# Redesigning a nanobody against ClpS 2

The target was ATP-dependent Clp protease adapter protein ClpS 2, from Alphaproteobacteria: MPEITTKPRTKVKPQTERPKLYKVILINDDFTPREFVVTVLKGEFKLSEDQAHRIMITAHRRGVCVVAVFTKDVAETKATRATDAGKAKGYPLLFTTEPEE

The starting nanobody, numbered sequentially rather than by an antibody scheme, was: QVQLQESGGGLVAAGGSLRLSCAASGNIAGINNMGWYRQAPGKERELVASISSGGITNYADSVKGRFTISRDNAKNTVYLAMASLKPEDTAVYYCAALQRLRLSGGPSGLTNYKYWGQGTQVTVSS

Computed backbone of the complex, before any changes:
């Protein structure tokens, strides 16, 4: 979970604000090889083999799967890096972001 | 909507060659990947070859060195040159295209649409 910071104050520290969180979502495409999807999930999102495989299968069956949740800037950076990893190989791999409720 | 029209299938002796074509028509803006899948009797549909709009190609291991995918962007057409054909290449071959469109603003507004051709039979006899 991302942390937030506040200015130091007297002994009473106010409650830190919670950053708005964003889902990173894998969109199925049927062109990107399954093993490559798993590799990207493990590498970019630090998932275990089993976690990555379950996410890949879910996206295949349902069209989409939530991969992870981060603060806005982190979610967008990771989604972009993961998408670009596929693009570099000629795959239409797509990770998107959207707010968590 | 995108329409995909395949041609070039048929019966060929083992060791022979065929060239498949797939032309895309309709609202073709945003097509970024095209490729060929095949489905043999009793088997799952599998990706054979794909090509990105930038020309990066990918192949199934079973066809590397025998099949070549190419793309004519001016005609919105992809080709699959199949050489050294084997009886195990017998299948219905389907052209596929991926279209990515922005339906709303922001990154979450991107959507992939998948299109399939009707399929063309390739039969390789012993």
């Amino acid at each position: 979970m991302p942390e937030i910071t506040t200015k130091p104050r007297t002994k009473v520290k106010p409650q830190t604000e919670r950053p708005k969180l964003y889902k990173v979502i894998l969109i199925n495409d049927d062109f990107t090889p399954r093993e490559f999807v798993v590799t990207v999930l493990k590498g970019e999102f630090k998932l275990s083999e089993d976690q990555a495989h379950r996410i890949m299968i879910t996206a295949h069956r349902r069209g989409v799967c939530v991969v992870a949740v981060f603060t806005k800037d982190v979610a967008e950076t990771k989604a972009t890096r993961a998408t670009d990893a596929g693009k570099a190989k000629g795959y239409p791999l797509l990770f998107t972001t959207e707010p968590e409720e | 909507q995108v329409q995909l029209q395949e041609s070039g299938g048929g019966l060929v002796a083992a060791g022979g060659s065929l060239r498949l074509s797939c032309a895309a028509s309709g609202n073709i803006a945003g097509i970024n990947n095209m490729g060929w899948y095949r489905q043999a009797p009793g088997k799952e549909r599998e990706l054979v070859a794909s090509i990105s709009s930038g020309g990066i190609t990918n192949y199934a291991d079973s066809v590397k060195g025998r099949f070549t995918i190419s793309r004519d962007n001016a005609k919105n057409t992809v080709y699959l040159a199949m050489a050294s054909l084997k009886p195990e290449d017998t299948a219905v071959y389907y052209c596929a295209a991926l279209q990515r469109l922005r339906l709303s603003g922001g990154p979450s507004g991107l959507t992939n649409y998948k299109y399939w051709g009707q399929g063309t039979q390739v039969t390789v006899s012993s």

None of these binders was made or assayed, so every structure and binding effect is a computed prediction.

1. The swaps A97P and N112Q, both in CDR3, made predicted binding far weaker than that of the starting nanobody. Binder Ala97 had grazed target Phe31, while binder Asn112 lay loosely near target Ile27, Asn28, Asp29, Pro92 and Leu94. The variant could not be placed reliably on the target. Proline may have distorted the base of the loop, but the swaps were not tested separately. The starting nanobody remained the parent sequence.

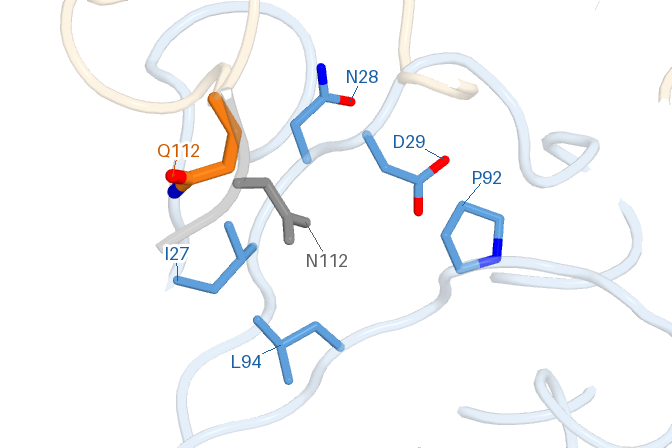
N112Q on the earlier pose near target Ile27, Asn28, Asp29, Pro92 and Leu94, with the old side chain gray, the new one orange and target residues blue. Dashes in these pictures mark polar contacts in a single prediction; some don't hold up in repeat predictions, and the text doesn't count them.

2. With N33D in CDR1 and A97L in CDR3, the design scored far below the parent sequence and was dropped. Binder Asn33 had rested against target Phe31 and Pro92 and hydrogen-bonded to the Gly90 backbone. No dependable complex emerged. Aspartate lacks the amide hydrogens that could donate such a bond, and leucine may have crowded the space near target Phe31.

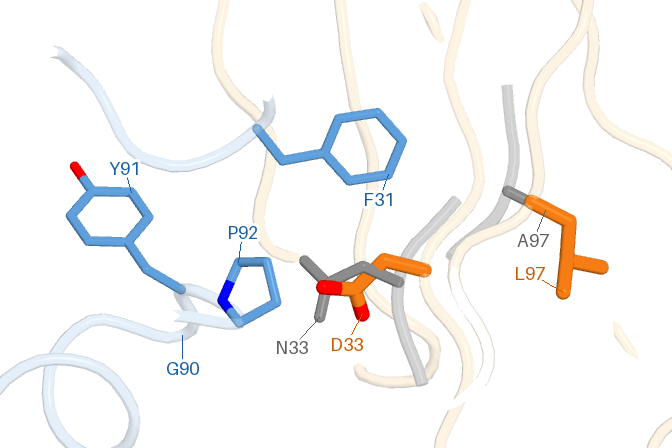
N33D and A97L beside target Phe31, Gly90, Tyr91 and Pro92.

3. Combining N58G in CDR2 with L110P in CDR3 was predicted to destabilize the complex severely. Binder Asn58 had bonded to the backbone of target Lys89 and leaned on Tyr91, and binder Leu110 had brushed target Leu94. Glycine has no side chain for those contacts and proline restricts the backbone, so either could explain the variant's uncertain placement. Neither was kept.

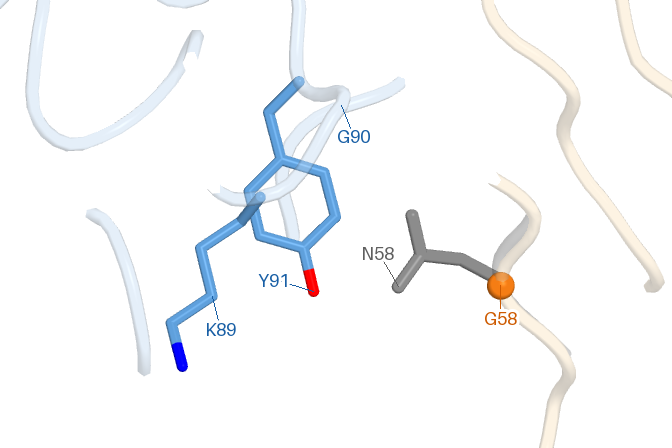
N58G on the earlier pose, with target Lys89, Gly90 and Tyr91.

4. The CDR3 swaps S108A and G109R were predicted to stabilize the complex. Binder Ser108 had sat against target Thr97, whereas alanine only skimmed Thr96 and Thr97. Binder Gly109 had made no steady contact, and arginine just reached target Glu98, perhaps attracted by its negative charge. Elsewhere, binder Arg100 gained packing against target Pro92. These light contacts did not fully explain the gain. This design became the parent sequence.

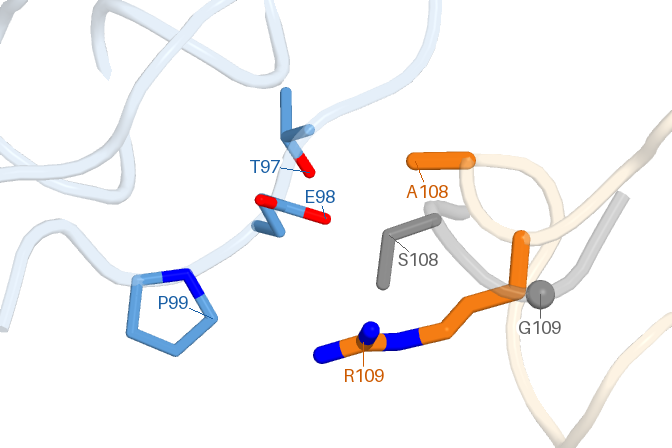
S108A and G109R near target Thr97, Glu98 and Pro99, with the old binder laid onto the new pose.

5. With L98I and K114Q in CDR3, predicted binding was stronger. Binder Ile98 retained leucine's packing against target Phe31 and Pro92, though not Asp29. Binder Gln114 stayed against target Asp30, replacing lysine's salt bridge with a hydrogen bond. Binder Arg100 and Asn112 gained hydrogen bonds to the target backbone at Leu93 and Pro92, respectively, and Asn112 settled against target Leu94. Binder Asn58 lost a hydrogen bond to target Tyr91, and Arg100 lost its packing on target Pro92. A better-seated loop may have outweighed these losses. Both swaps were carried forward.

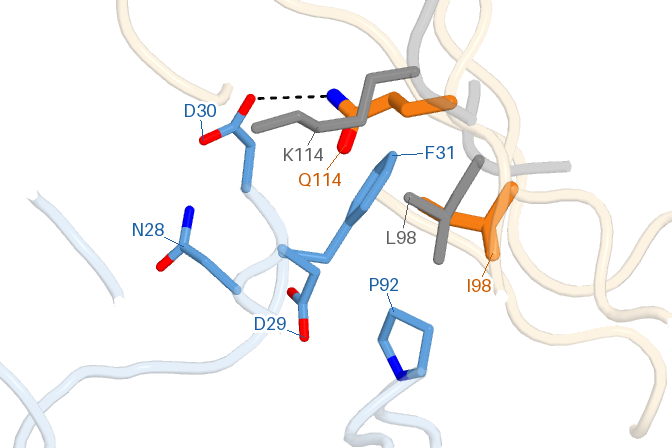
L98I and K114Q with target Asn28, Asp29, Asp30, Phe31 and Pro92.

6. Introducing G106N and L110V into CDR3 was expected to hurt binding greatly. Binder Gly106 had been in faint contact with target Glu76, while binder Leu110 lay against target Leu94 and bonded through its backbone to Thr96. The variant had no convincing binding mode and was discarded. The loop may have needed glycine's flexibility, or the shorter valine may have fallen short of target Leu94.

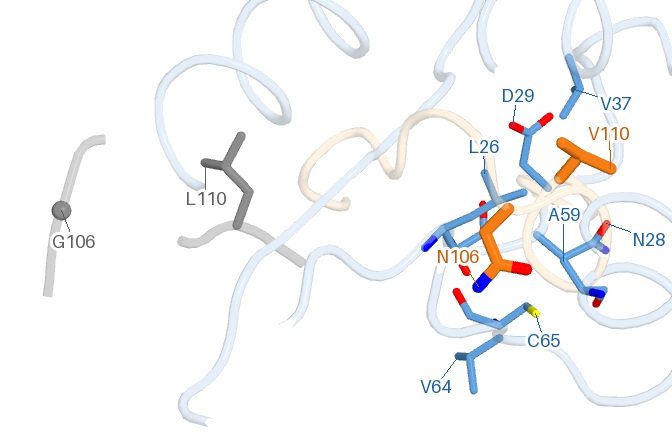
L110V and G106N on the earlier pose, with target residues including Leu26, Ile27, Asn28 and Asp29.

7. The design carrying R100Y and A108N in CDR3 scored far below the parent sequence, which was retained. Binder Arg100 had bonded to the backbone of target Pro92 and Leu93 while lying along Leu94. In the parent's model, binder Ala108 now nestled against target Glu76, its backbone bonded to Thr96 and Thr97. The variant's position was unresolved. Tyrosine probably could not reproduce arginine's spread of hydrogen-bond donors, and asparagine may have been too large.

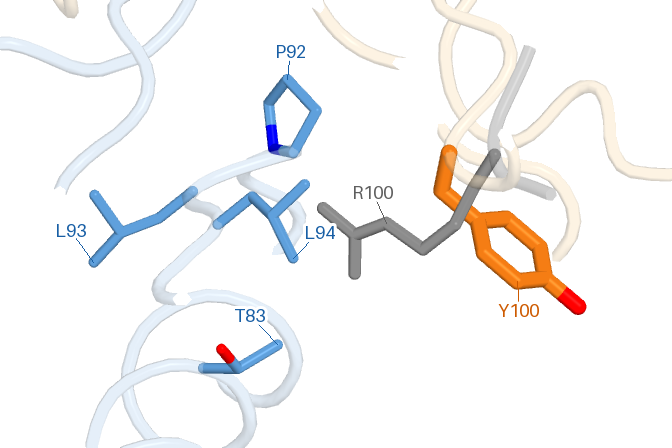
R100Y on the earlier pose, with target Thr83, Pro92, Leu93 and Leu94.

8. After the CDR3 swaps I98S and T111Q, predicted binding was much weaker. Binder Ile98 had covered target Phe31 and Pro92, whereas binder Thr111 had hardly met target Leu94. No reliable complex was found. A small, polar serine would leave those nonpolar rings poorly covered, although glutamine could also have contributed. The parent sequence stood.

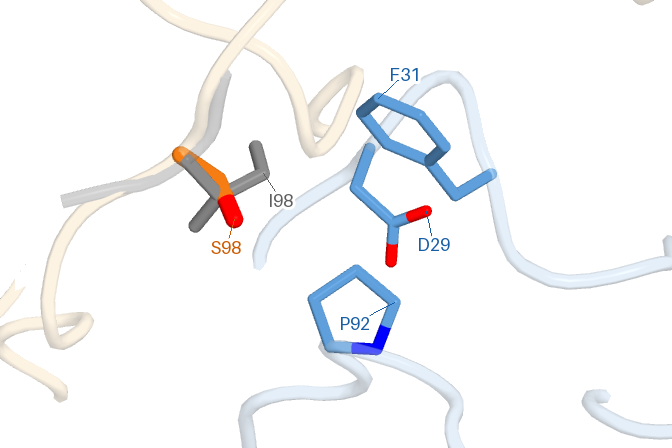
I98S on the earlier pose, with target Asp29, Phe31 and Pro92.

9. Together, R109F and N112D in CDR3 were predicted to destabilize the complex greatly and were not adopted. Binder Arg109 had bonded to the backbone of target Thr97. Binder Asn112 had done likewise at target Pro92, while touching Leu94. Neither new side chain can donate a hydrogen bond to a backbone carbonyl, a plausible reason why the variant found no settled position.

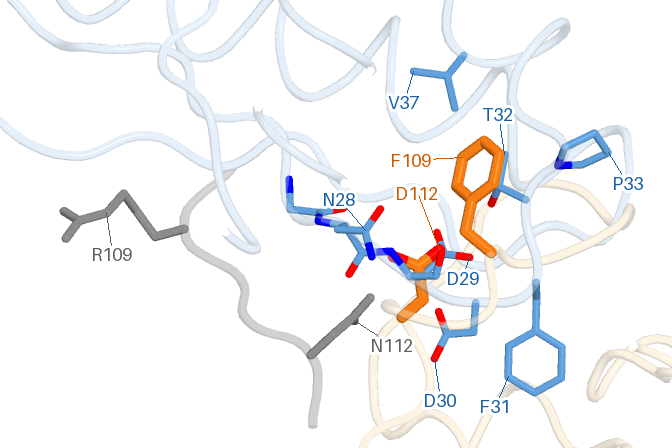
R109F and N112D on the earlier pose, with target residues including Ile27, Asn28, Asp29, Asp30 and Phe31.

10. The CDR3 pair R100H and R109G scored far below the parent sequence and was set aside. It removed the arginines that had bonded to the target backbone at Pro92, Leu93 and Thr97, and left the binding geometry uncertain. Because the starting nanobody had docked with Gly109, suspicion fell more on histidine's short reach, though this design did not isolate it.

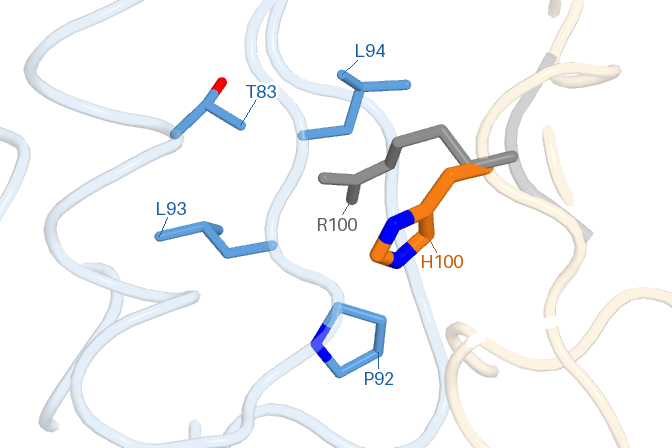
R100H on the earlier pose, with target Thr83, Pro92, Leu93 and Leu94.

11. Pairing G35S in CDR1 with I98A in CDR3 was expected to hurt binding badly. Binder Gly35 had lain at the edge of target Phe31, and binder Ile98 had pressed against that ring and Pro92. The new contacts could not be modelled with confidence. Alanine probably supplied too little nonpolar surface, while serine may have intruded where glycine left room. Both were rejected.

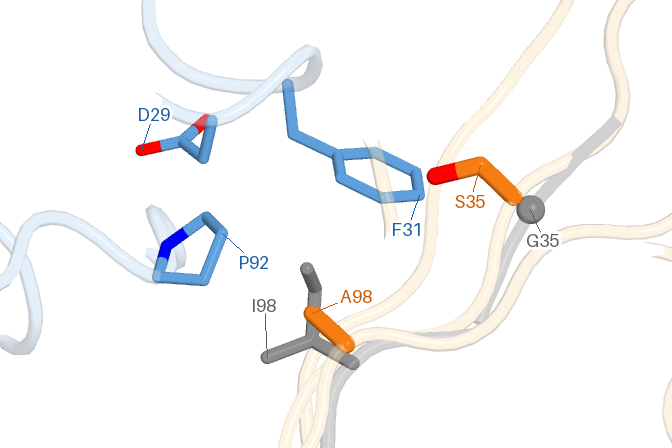
I98A and G35S on the earlier pose, with target Asp29, Phe31 and Pro92.

12. The swaps I98L and R109P in CDR3 gave far weaker predicted binding and were not kept. No trustworthy placement emerged. Leucine at binder position 98 had contacted target Phe31 and Pro92 in earlier designs, as isoleucine did, so proline seemed the likelier cause. It removed the side chain that bonded to the backbone of target Thr97 and may have bent the loop.

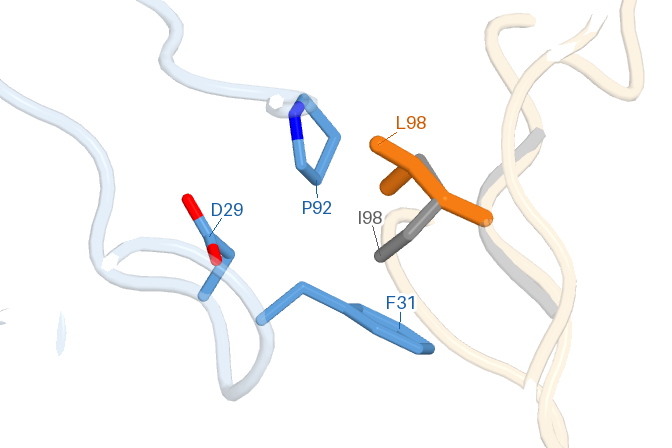
I98L on the earlier pose, with target Asp29, Phe31 and Pro92.

13. With A108N and Q114F in CDR3, the design scored far below the parent sequence. Binder Asn108 only brushed target Glu76, Thr96 and Thr97, without alanine's backbone hydrogen bonds. Binder Phe114 lay against target Asp29 and Asp30 but lacked glutamine's hydrogen bond to Asp30. Binder Asn112 also lost its hold on target Pro92 and Leu94, meeting Ile27 instead. The new packing apparently could not repay the lost hydrogen bonds, and the parent sequence was unchanged.

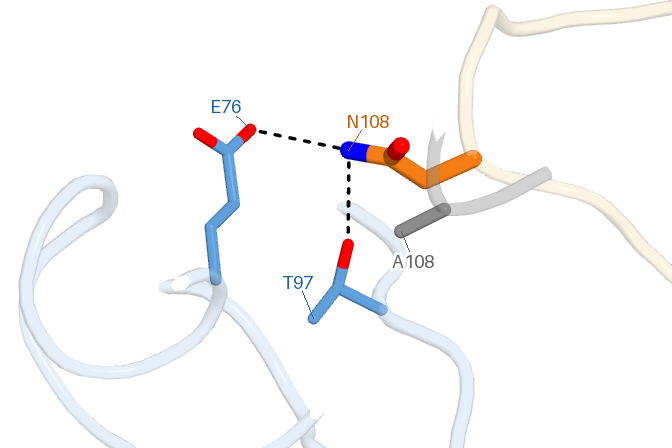
A108N near target Glu76 and Thr97, with the old binder laid onto the new pose.

14. The CDR3 swap L110Y made predicted binding stronger. Like leucine, binder Tyr110 rested on target Leu94 and bonded through its backbone to Thr96. Nearby, the backbone of binder Ala108 gained a hydrogen bond to target Thr97. The broad aromatic ring may have covered target Leu94 better and steadied the loop against that strand. As the only change, tyrosine could be credited with the gain, and it joined the parent sequence.

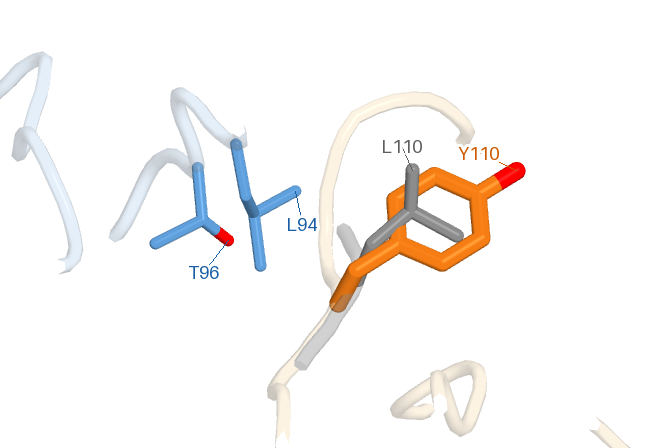
L110Y beside target Leu94 and Thr96.

15. Making N33A in CDR1 and I98L in CDR3 was predicted to destabilize the complex severely. Both binder positions had contacted target Phe31 and Pro92, and Asn33 had also bonded to the backbone of target Gly90. The variant could not be positioned reliably and was dropped. Since leucine had been tolerated earlier, losing the asparagine amide was the more plausible cause.

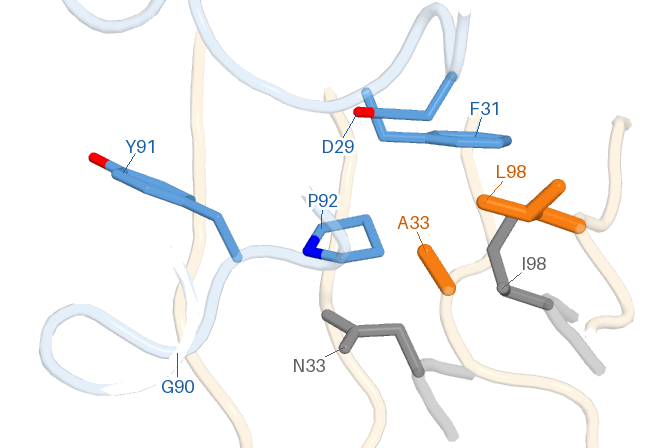
N33A and I98L with target Asp29, Phe31, Gly90, Tyr91 and Pro92.

16. The combination of G35R in CDR1 and A108V in CDR3 was expected to hurt greatly. Binder Gly35 had just reached target Phe31, and binder Ala108 had fitted against target Glu76 with its backbone bonded to Thr96 and Thr97. Added bulk at either site could have pushed the partners apart, but no dependable model showed which. Neither swap was retained.

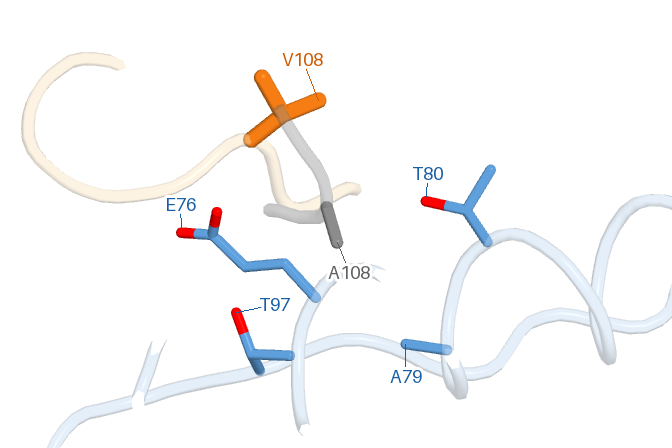
A108V on the earlier pose, with target Glu76, Ala79, Thr80 and Thr97.

17. For G35K in CDR1 with N58I in CDR2, predicted binding was far weaker. Isoleucine might have preserved binder Asn58's contact with target Tyr91, but not its hydrogen bond to the Lys89 backbone. Lysine introduced a long, charged chain where glycine had bordered target Phe31. Either could account for the ill-defined complex, and the parent sequence stayed.

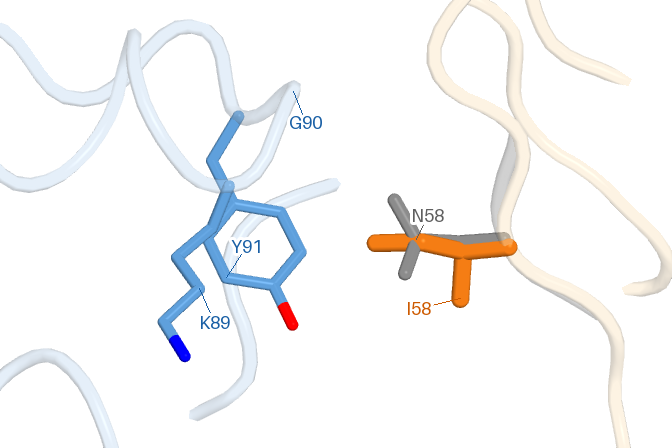
N58I on the earlier pose, with target Lys89, Gly90 and Tyr91.

18. The design with G35R in CDR1 and A108R in CDR3 scored far below the parent sequence and was discarded. Arginine in place of binder Ala108 might have paired with target Glu76, but no credible complex formed. Crowding there or beside target Phe31 was a possible explanation. Because design 16 also contained G35R, that swap alone could have caused both losses.

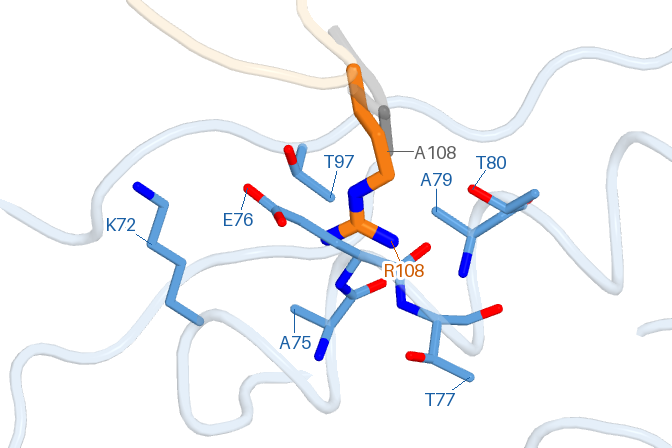
A108R on the earlier pose, with target residues including Lys72, Glu76, Thr80 and Thr97.

The best overall was design 14, which carried L98I, S108A, G109R, L110Y and K114Q. It scored far above the starting nanobody, and its interface was predicted with confidence.

Its sequence was: QVQLQESGGGLVAAGGSLRLSCAASGNIAGINNMGWYRQAPGKERELVASISSGGITNYADSVKGRFTISRDNAKNTVYLAMASLKPEDTAVYYCAAIQRLRLSGGPARYTNYQYWGQGTQVTVSS

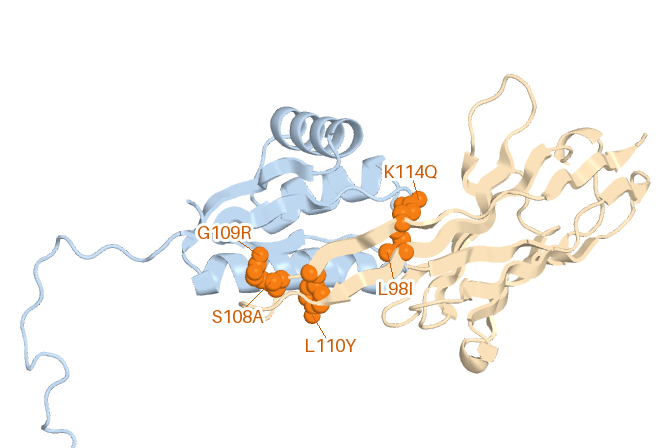
The final complex, with the target pale blue, the binder pale orange and side chains that differ from the start as orange spheres.

The predictions favored a binder that combined nonpolar cover with hydrogen bonds to the target's backbone. Target Phe31 and Pro92 were covered by binder Asn33 and the hydrophobic Ile98, with binder Leu47, Ser50 and Ala96 also surrounding the phenyl ring. Over target Leu94, tyrosine was preferred to leucine at binder position 110, the only preference isolated by a single swap. Amide and arginine side chains at binder positions 33, 58, 100, 109 and 112 bonded to the target backbone between Lys89 and Thr97, while binder Tyr37 and Gln114 held target Asp30. A small alanine at binder position 108 appeared to let CDR3 lie close to the target strand.

The predictions disfavored designs that removed these hydrogen-bond donors, shrank binder position 98, enlarged binder position 35 or 108, or put new prolines into CDR3. Those changes all came in pairs, so each is a likely hazard rather than a demonstrated one.